# Antibody mutations against a DeoR-family fructose operon repressor

The target was the transcriptional repressor of the fructose operon (DeoR family) from Pseudomonadota, or possibly one domain of it.

Target sequence: MAEYFIRQFNVDKLILNAASIDVDRGLICTSSPVNASVARAMIDVSNRVIVVADHSKFTKSSLSVITRIEDVGVIVTDAGARGIIETVPEKLRKKFVIAH

Starting antibody Fv, numbered sequentially along each chain: VH: EVKLLESGGGLVKPGGSLKLSCTASGIAYLYYAMSWVRQIPEKRLEWVASIVGPTLAFYPDSVAGRFTISRDNVRNILYLQMSSLRSEDTALYYCARGKKAAYWGQGTLVTVSS VL: DIVMTQAAFSNPVTLGTSASISCRSTKSLDVPFANIQLYWYLQKPGQSPQLLIYQVDNLYSGVPNRFSSSGSGTDFTLRISRVEAEDVGVYYCAQNLNHRRTFGGGTKLEIK

Predicted complex (target, then binder):
């Protein structure tokens, strides 16, 4: 049940879990407005921003917006997301990394 | 809306000290990186201090050991304590918010002169 | 610290034509799996700097899309596709790797 929202944070690196990624709107979201506000500030201070989300998180979302896909360094996901990644604008496609 | 306002500039003698303030707005202020950037009129911009989180500070060699950046996260005030001031420190001092430095104040003038 | 280099003046341009401004760093700004921390600012006479482009190629809110930027490693270019009179000012590139921000010397855009 507990999915850690912030995996790692320092001035070099932020690793966070997304509750959803809305590829049509280009948005990365979390479950609460407070978490979204804190995450935005943490993104501001970190050199590298890494978002982790399995393929089930690629959904249209009414959750709180953290930031735009273009504002993160990389999104790590699984092979189930391959089809959805192909719908993403070419400029942003390189941000997605499929982990095994 | 983000608003930044610098204050505390003025005339000071070489070797003297001065503390600049920057008032800032926003609920998440304490998490944003903040910086001070100075400019001699019609000259280039020069970064002089950054603060990340409550106390992690960075300085260029030109001011290291003489300038101290700090922040009061309750009152949303950014400070620059300047000491051992030299004539080359004469400049307009801006505060800026964030990694992008998207928000700047209007600056406060520091003049170091006999 | 990383030194950013720009020419002090662009070639004067005719209104409505294209302009390019170059910026070079003494070290590569590339970081694996991260956006490059390269920024462009415009300072108009008598004003504070304003952000144009962040992280190489992301247009800041409210900035016209005739501004663009590209580059990687040590070489970066700002392009203005249709120069307007309001574009006059000094253009700064800056890097912010490891929170140690350094600015280029600025490039003044001039209109013929």
């Amino acid at each position: 049940m507990a999915e850690y929202f912030i995996r790692q944070f320092n001035v070099d690196k932020l690793i966070l879990n997304a509750a959803s990624i809305d590829v049509d709107r280009g948005l990365i979201c979390t479950s609460s407005p407070v978490n979204a506000s804190v995450a935005r500030a943490m993104i501001d201070v970190s050199n590298r921003v890494i978002v982790v989300a399995d393929h089930s998180k690629f959904t249209k979302s009414s959750l709180s917006v953290i930031t735009r896909i273009e504002d993160v360094g990389v999104i790590v996901t699984d092979a189930g997301a391959r089809g959805i990644i192909e719908t993403v604008p070419e400029k942003l496609r390189k941000k997605f990394v499929i982990a095994h | 809306e983000v608003k930044l306002l610098e204050s505390g500039g003025g005339l000071v003698k070489p070797g003297g000290s001065l503390k600049l303030s920057c008032t800032a707005s926003g609920i998440a202020y304490l998490y944003y990186a903040m910086s001070w950037v100075r400019q001699i009129p019609e000259k280039r911009l020069e970064w002089v201090a950054s603060i990340v989180g409550p106390t992690l500070a960075f300085y260029p060699d030109s001011v290291a050991g003489r300038f101290t950046i700090s922040r009061d996260n309750v009152r949303n005030i950014l400070y620059l304590q300047m000491s051992s001031l030299r004539s080359e420190d004469t400049a307009l001092y801006y505060c800026a918010r964030g990694k992008k430095a998207a928000y700047w104040g209007q600056g406060t003038l520091v003049t170091v002169s006999s | 610290d990383i030194v950013m280099t720009q020419a002090a003046f662009s070639n004067p341009v005719t209104l409505g034509t294209s302009a390019s401004i170059s910026c070079r760093s003494t070290k590569s700004l590339d970081v694996p799996f991260a956006n490059i921390q390269l920024y462009w600012y415009l300072q108009k006479p008598g004003q504070s700097p304003q952000l144009l482009i962040y992280q190489v190629d992301n247009l800041y809110s409210g900035v016209p899309n005739r501004f663009s930027s590209s580059g990687s490693g040590t070489d970066f270019t700002l392009r203005i596709s249709r120069v307007e009179a309001e574009d006059v000012g000094v253009y700064y590139c800056a890097q912010n790797l490891n929170h140690r921000r350094t600015f280029g010397g600025g490039t003044k855009l001039e209109i013929k």

All structures and outcomes here were computed rather than measured, and real binding may differ.

## CDR-L1 and CDR-L3

Trial 1 made the light mutation F33W, which was predicted to bind about as well as the parent sequence, meaning the best design so far. Light Phe33 had rested on target Val74, and the larger tryptophan also reached Ile50 and Val76. These strand residues offered a hydrophobic surface, but covering more of it brought no clear gain, and the mutation was not kept.

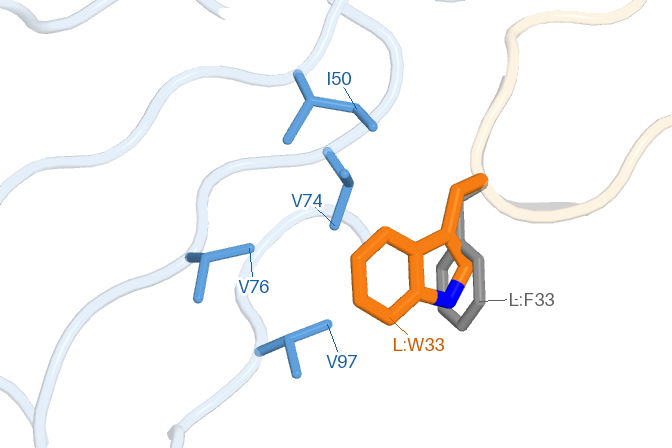
Light F33W near target Ile50, Val74, Val76 and Val97, with the old side chain gray, the new one orange and target residues blue. Only one of the repeated predictions is pictured each time, with dashes for its possible hydrogen bonds; a bond that most other predictions lack is treated as absent in the text.

In trial 2, the light H99F variant was predicted to associate with the target more readily than the parent sequence. Light His99 had lain against target Val11 and Val45 and hydrogen-bonded to the Val45 backbone. Phenylalanine gave up that bond and settled against Val45 and Ser46. In this setting, a nonpolar ring beside the valine was apparently worth more than the hydrogen bond. The variant became the parent sequence.

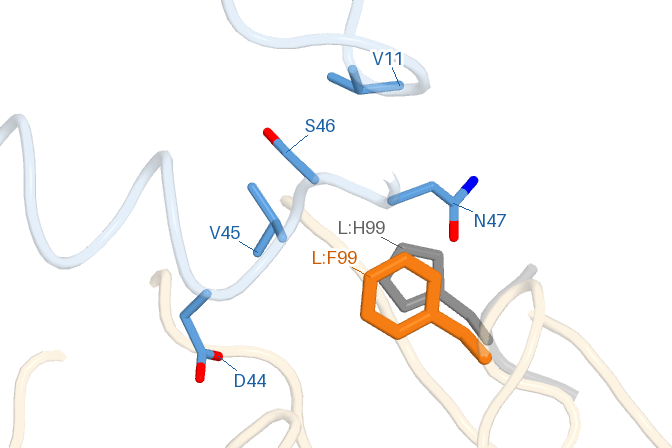
Light H99F beside target Val11, Asp44, Val45, Ser46 and Asn47.

## Around target Asp44

Trial 3 paired heavy K99Y with light N35L, and the complex was predicted to form far less readily. Heavy Lys99 had hydrogen-bonded to the backbone of target Ile43 and Ser46, while its own backbone bonded to Asp44. Light Asn35 had bonded to target Lys95 and the Glu70 backbone. The variant could not be placed reliably on the target and was discarded. Tyrosine lacks lysine's flexible, charged tip and leucine's side chain cannot form hydrogen bonds, so either mutation could have been responsible.

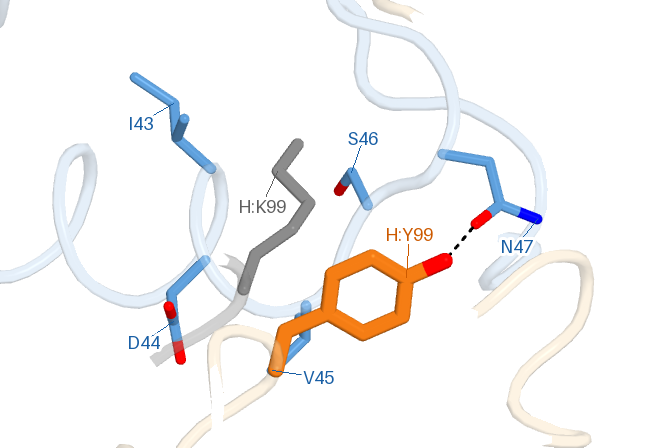
Heavy K99Y with target Ile43, Asp44, Val45, Ser46 and Asn47.

With heavy A28D and L56A in trial 4, the predicted strength of binding grew. Neither position touched the target consistently before or after, although heavy Pro54 newly met target Ile6. The contacts did not really explain the gain. Both mutations were carried forward.

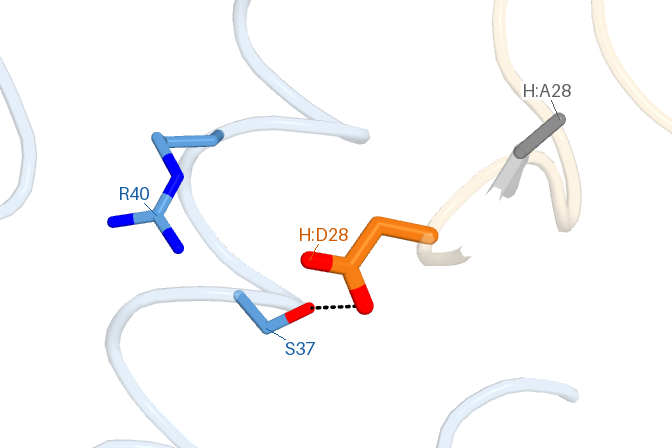
Heavy A28D with target Ser37 and Arg40, the old binder overlaid on the new pose.

Trial 5 combined heavy A33P and G53K with light F33Q and A34K, leaving the parent sequence the far better predicted binder. No dependable pose emerged, and the set was dropped. Heavy Ala33 had made a backbone hydrogen bond to target Asp44, which proline, lacking an amide hydrogen, cannot donate. Heavy Gly53 had grazed target Phe9 and Val45, where a lysine might not fit. Light Phe33 had supplied a nonpolar partner for target Val74, and light Ala34 had sat against target Arg48, which could repel a lysine. Any of these might have contributed.

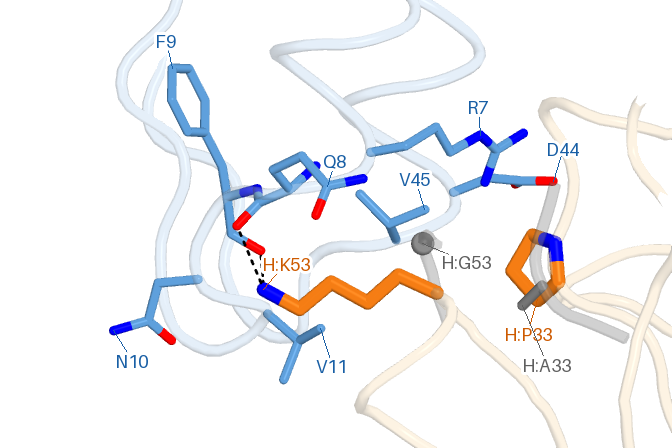
Heavy G53K and A33P with target residues Arg7 to Val11, Asp44 and Val45.

## The light chain's polar contacts and the heavy loops

Trial 6 introduced light V31Q and N98Y, which together were predicted to bind better than the parent sequence. Light Val31 had leaned on target Arg48, whereas glutamine hydrogen-bonded to Asn47. At light position 98, tyrosine retained the backbone bond to target Asn47, replaced asparagine's side-chain bond with close packing, and reached Asp12 to form a hydrogen bond. Longer polar side chains seemed to suit these target loops, even though light Asp57 lost its salt bridge to target Lys91. Both mutations were kept, and their shares of the gain could not be separated.

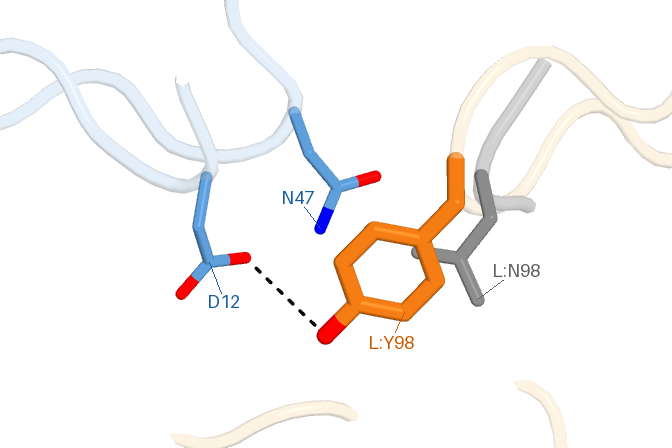
Light N98Y beside target Asp12 and Asn47.

The trial 7 variant, heavy Y59D with light N35D, was predicted to associate far less readily than the parent sequence. Light Asp35 formed a salt bridge with target Lys95 but lost asparagine's bond to the Glu70 backbone. Aspartate cannot normally donate a hydrogen bond to a carbonyl, and its charge may have been unwelcome near target Glu70 and Asp71. Heavy position 59 had no consistent contact in either form, though an indirect effect was possible. Light Asp57 regained its bonds to target Lys91, but the variant was rejected.

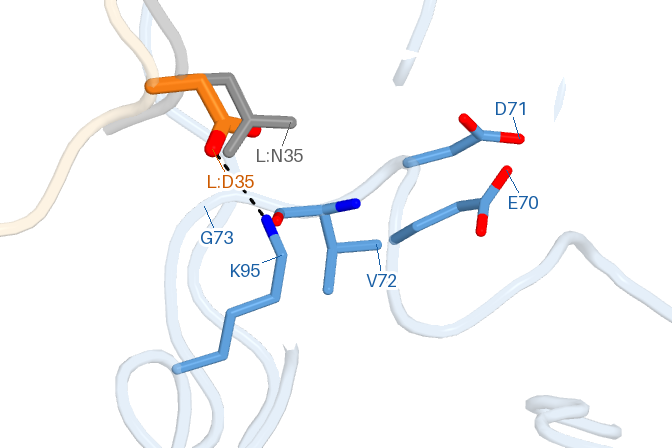
Light N35D with target Glu70, Asp71, Val72, Gly73 and Lys95.

When trial 8 applied heavy Y31K and light D57S, the complex was expected to form less readily. Heavy Tyr31 had only brushed target Ala41 and Val45, and lysine lay more firmly against Ala41. Light Asp57 had been marginally in touch with target Lys91, and serine made no lasting contact. Removing a negative charge near that lysine may have mattered, but such faint contacts left the cause uncertain. Neither mutation was retained.

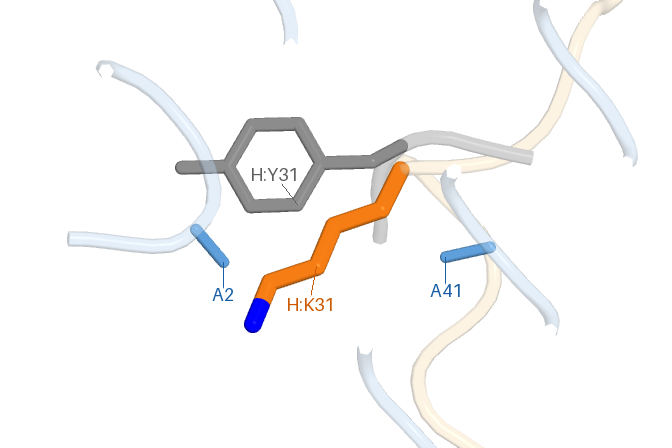
Heavy Y31K with target Ala2 and Ala41.

For light F33Y with light L97F in trial 9, the predicted strength of binding held about level. Light Tyr33 kept the contact with target Val74 and added Val97, while light position 97 only skimmed target Asn47 as either residue. Heavy Tyr31 also picked up target Ala2 and Phe5, and light Asp57 formed a salt bridge with target Lys91. As in trial 1, extra contacts did not amount to an improvement, so the parent sequence stayed.

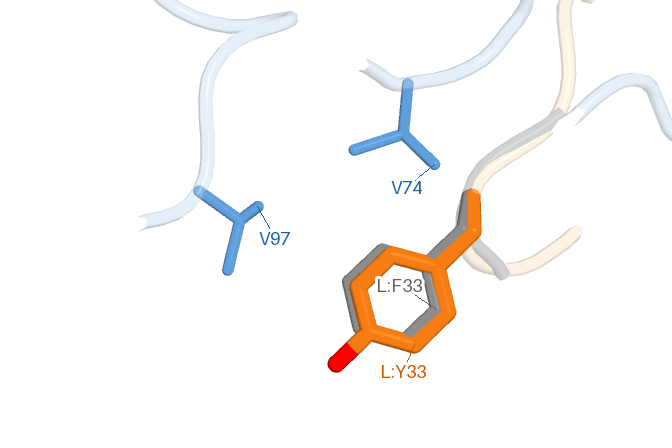
Light F33Y beside target Val74 and Val97.

Trial 10 tested heavy A33V with light Y54L, and the parent sequence remained by far the better predicted binder. Heavy Val33 preserved the backbone bond to target Asp44 and added packing against Asp44 and Val45. Light Tyr54, a framework residue, had hydrogen-bonded to target Arg68 and Asp71, which leucine scarcely reached. Light Tyr98 also lost its bond to target Asp12. Losing the Tyr54 hydroxyl on a charged surface was a plausible cause, although crowding by the valine could not be excluded. The pair was dropped.

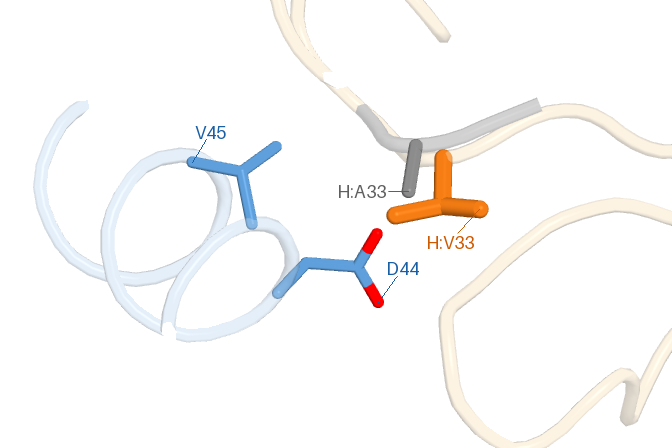
Heavy A33V beside target Asp44 and Val45.

## CDR-H1, CDR-H2 and the hydrophobic patches

In trial 11, heavy Y32G was predicted to bind about as well as the parent sequence. Heavy Tyr32 had covered target Ala41 and Asp44, while glycine made only glancing contact with Asp44 and Val45. Heavy Tyr29 now lay against target Arg40 and Asp44, and light Tyr54 gained a bond to target Glu70. One tyrosine appeared to stand in for another on this helix. The mutation was not adopted at this point.

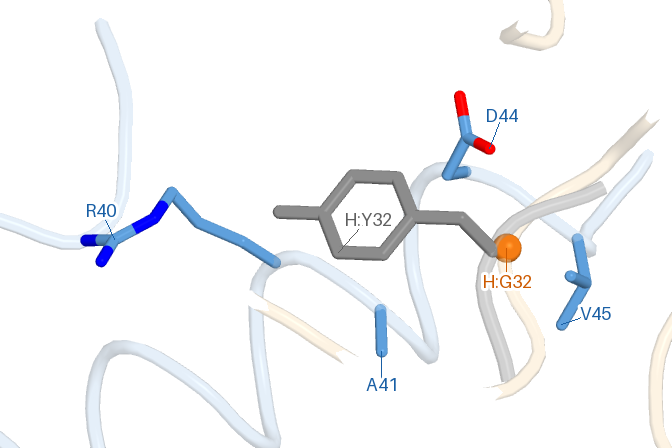
Heavy Y32G with target Arg40, Ala41, Asp44 and Val45.

Trial 12 brought together heavy G53E, F58G and Y59D with light F33I, a variant predicted to associate far less readily. Light Ile33 still met target Val74 and added Ile50. Heavy position 53 traded a faint contact with target Val45 for one with Val11, and heavy positions 58 and 59 stayed clear of the target. Across the interface, light Tyr98 lost its bonds to target Asp12 and Asn47. Reshaping CDR-H2 may have shifted the pose, and Y59D had now appeared in two large predicted losses, though never alone. The set was discarded.

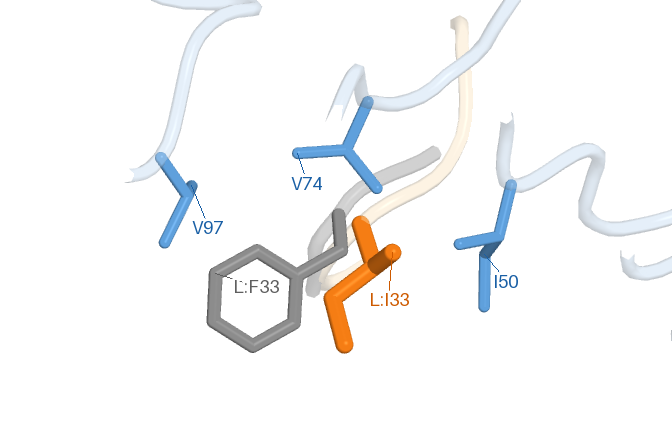
Light F33I with target Ile50, Val74 and Val97.

With heavy Y32G and V52L plus light P32H and F33W in trial 13, the complex was predicted to form more readily. Heavy Val52 had contacted only target Val45, but leucine extended to Phe9 and Val11. Light Trp33 spread from target Val74 onto Val76 and Val97, and light His32, like the proline, just brushed target Arg48. Heavy Tyr29 again took over on the helix as Tyr32 was removed, and heavy Lys100 gained a salt bridge to target Asp71.

Since Y32G and F33W had each been neutral alone, the gain probably involved the other mutations or the combination, perhaps through fuller coverage of both hydrophobic patches. All four were carried forward.

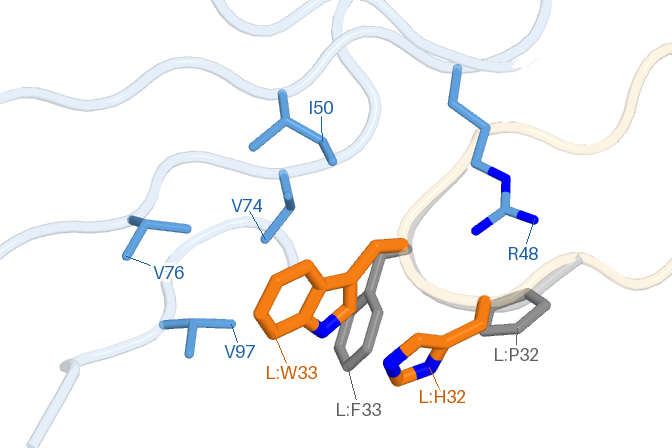
Light F33W and P32H with target Arg48, Ile50, Val74, Val76 and Val97.

## Light-chain aromatics and their surroundings

For light Q31G, N58Q, Y98L and F99T in trial 14, the predicted strength of binding shrank sharply. Light Gln31 had bonded to target Asn47, light Asn58 to target Lys91, and light Tyr98 to target Asp12 and Asn47. Light Phe99 had nestled against target Val11 and Asp44 to Ser46. The variant had no trustworthy pose and was rejected. Stripping polar groups and both rings together probably removed too much around target Asn47.

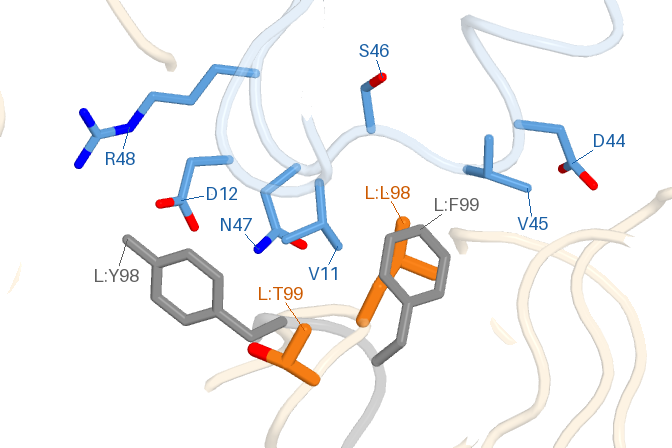
Light Y98L and F99T with target Val11, Asp12 and residues Asp44 to Arg48.

Trial 15 made light H32P, W33L, Y98N and F99H, and the parent sequence was roughly matched as a predicted binder. Light Pro32 stayed marginal at target Arg48, and light Leu33 touched only target Val74. Light Asn98 lost target Asp12 but bonded to Asn47, while light His99 bonded to the target Val11 backbone and met Ser46 and Asn47. Heavy Asp28 gained a salt bridge to target Arg40 and a backbone bond to Ser37, and heavy Tyr31 replaced Leu52 against target Phe9.

These new contacts may have offset the losses. Evidently the original CDR-L3 residues remained workable in this background, but the parent sequence was retained.

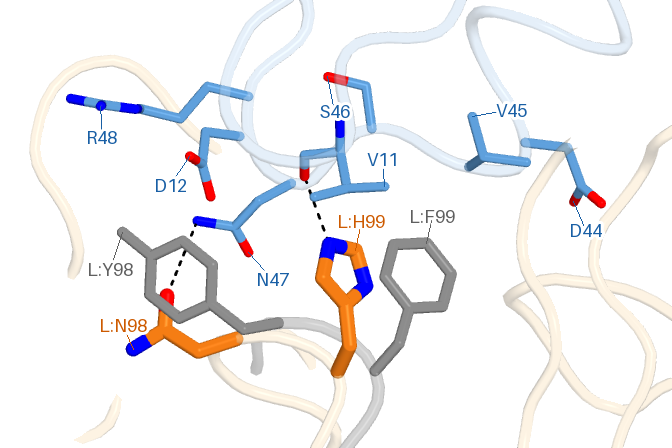
Light F99H and Y98N with target Val11, Asp12 and residues Asp44 to Arg48.

In trial 16, heavy L52I with light W33F was predicted to bind worse than the parent sequence. Heavy Ile52 kept target Val45 but lost Phe9 and Val11, and light Phe33 kept target Val74 but lost Val76 and Val97. Heavy Asp28 again engaged target Ser37 and Arg40. Because smaller residues at light position 33 had been tolerated, isoleucine's different branching was a reasonable suspect, as was thinning both patches at once. Neither mutation was kept.

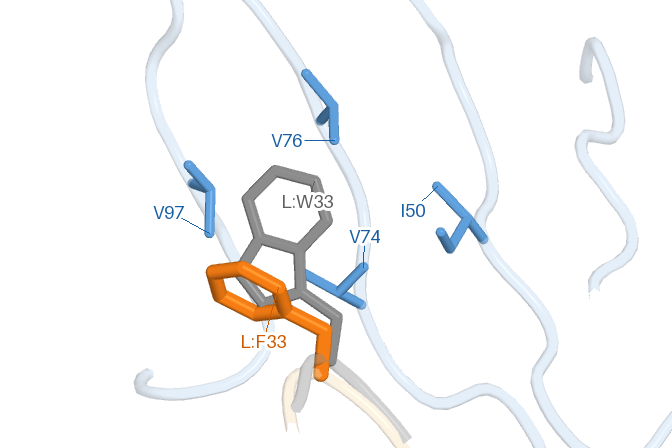
Light W33F with target Ile50, Val74, Val76 and Val97.

## Heavy position 29 and the target helix

The trial 17 variant carried heavy Y29R, L52G, A56F and K100Q and was predicted to associate about as readily as the parent sequence. Heavy Tyr29 had lain along target Ser37, Arg40, Ala41 and Asp44, but arginine found no stable contact. Heavy Gln100 lost the salt bridge to target Asp71, and light Tyr54 and Asn58 lost bonds to target Glu70 and Lys91, respectively.

Heavy Gly52 largely vacated its hydrophobic patch. However, heavy Phe56 covered target Val11 and Val45, heavy Thr55 met target Phe9, and light His32 gained a backbone bond to target Arg48. This suggested that the patch could be filled from other CDR-H2 positions. The parent sequence stayed.

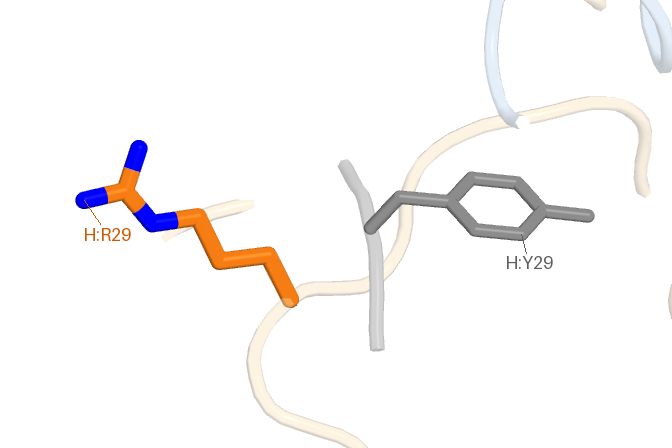
Heavy Y29R, with the old binder overlaid on the new pose and no target residue near enough to draw.

Trial 18 combined heavy Y29D with light Q31Y, A34L and N58Y, and the complex was predicted to form less readily. Heavy Asp29 retained only target Ala41 and brought a like charge close to Asp44. Light Tyr31 lost glutamine's bond to target Asn47, light Leu34 added Asn47 to its Arg48 contact, and light Tyr58 exchanged a bond to target Lys91 for packing against Glu70 and Lys91. Light Tyr54 and Tyr98 also lost bonds to target Asp71 and Asp12, respectively. Repulsion and lost hydrogen bonds probably outweighed the gains, including new bonds from heavy Asp28 and light His32. The set was dropped.

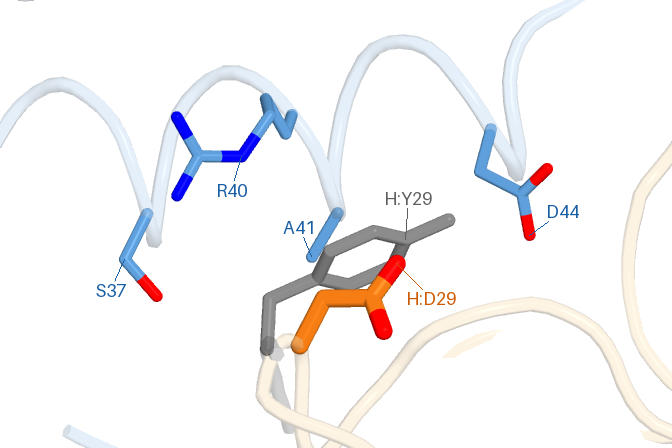
Heavy Y29D with target Ser37, Arg40, Ala41 and Asp44.

## The resulting interface

The best design came from trial 13. It carried heavy A28D, Y32G, V52L and L56A, and light V31Q, P32H, F33W, N98Y and H99F. It was predicted to bind far better than the starting antibody, with a confidently modelled interface.

Final sequence: VH: EVKLLESGGGLVKPGGSLKLSCTASGIDYLYGAMSWVRQIPEKRLEWVASILGPTAAFYPDSVAGRFTISRDNVRNILYLQMSSLRSEDTALYYCARGKKAAYWGQGTLVTVSS VL: DIVMTQAAFSNPVTLGTSASISCRSTKSLDQHWANIQLYWYLQKPGQSPQLLIYQVDNLYSGVPNRFSSSGSGTDFTLRISRVEAEDVGVYYCAQNLYFRRTFGGGTKLEIK

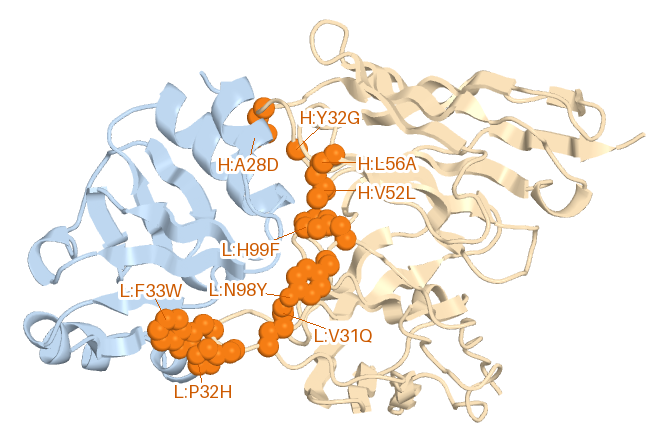
The whole final complex, with the target pale blue, the binder pale orange and side chains that differ from the start as orange spheres.

## What this target wants from a binder

The predictions favored keeping the polar core: heavy Ala33 and Lys99 at target Ile43, Asp44 and Ser46, and light Asn35 and Tyr54 at target Glu70, Asp71 and Lys95. Every variant that altered one of these had far weaker predicted binding, although none was changed alone. Near target Asp12 and Asn47, the predictions favored hydrogen-bonding side chains, such as light Gln31 and Tyr98, with Asn98 also workable. Light Asp57 and Asn58 supplied polar partners for target Lys91.

They also favored nonpolar cover for target Phe9, Val11 and Val45, provided by heavy Leu52 and light Phe99, with heavy Phe56 a possible substitute for the leucine. Target Val74, Val76 and Val97 accommodated light Trp33, though several hydrophobic residues served there. Heavy Tyr29 on the target helix and the salt bridge from heavy Lys100 to target Asp71 appeared replaceable.

With the caution that they arose in combinations, the changes to avoid were negative charge beside target Asp44 or Glu70, lysine beside target Arg48, proline at heavy position 33, aspartate at heavy position 59, and the loss of several polar contacts at once. Added contacts alone did not reliably improve predicted binding.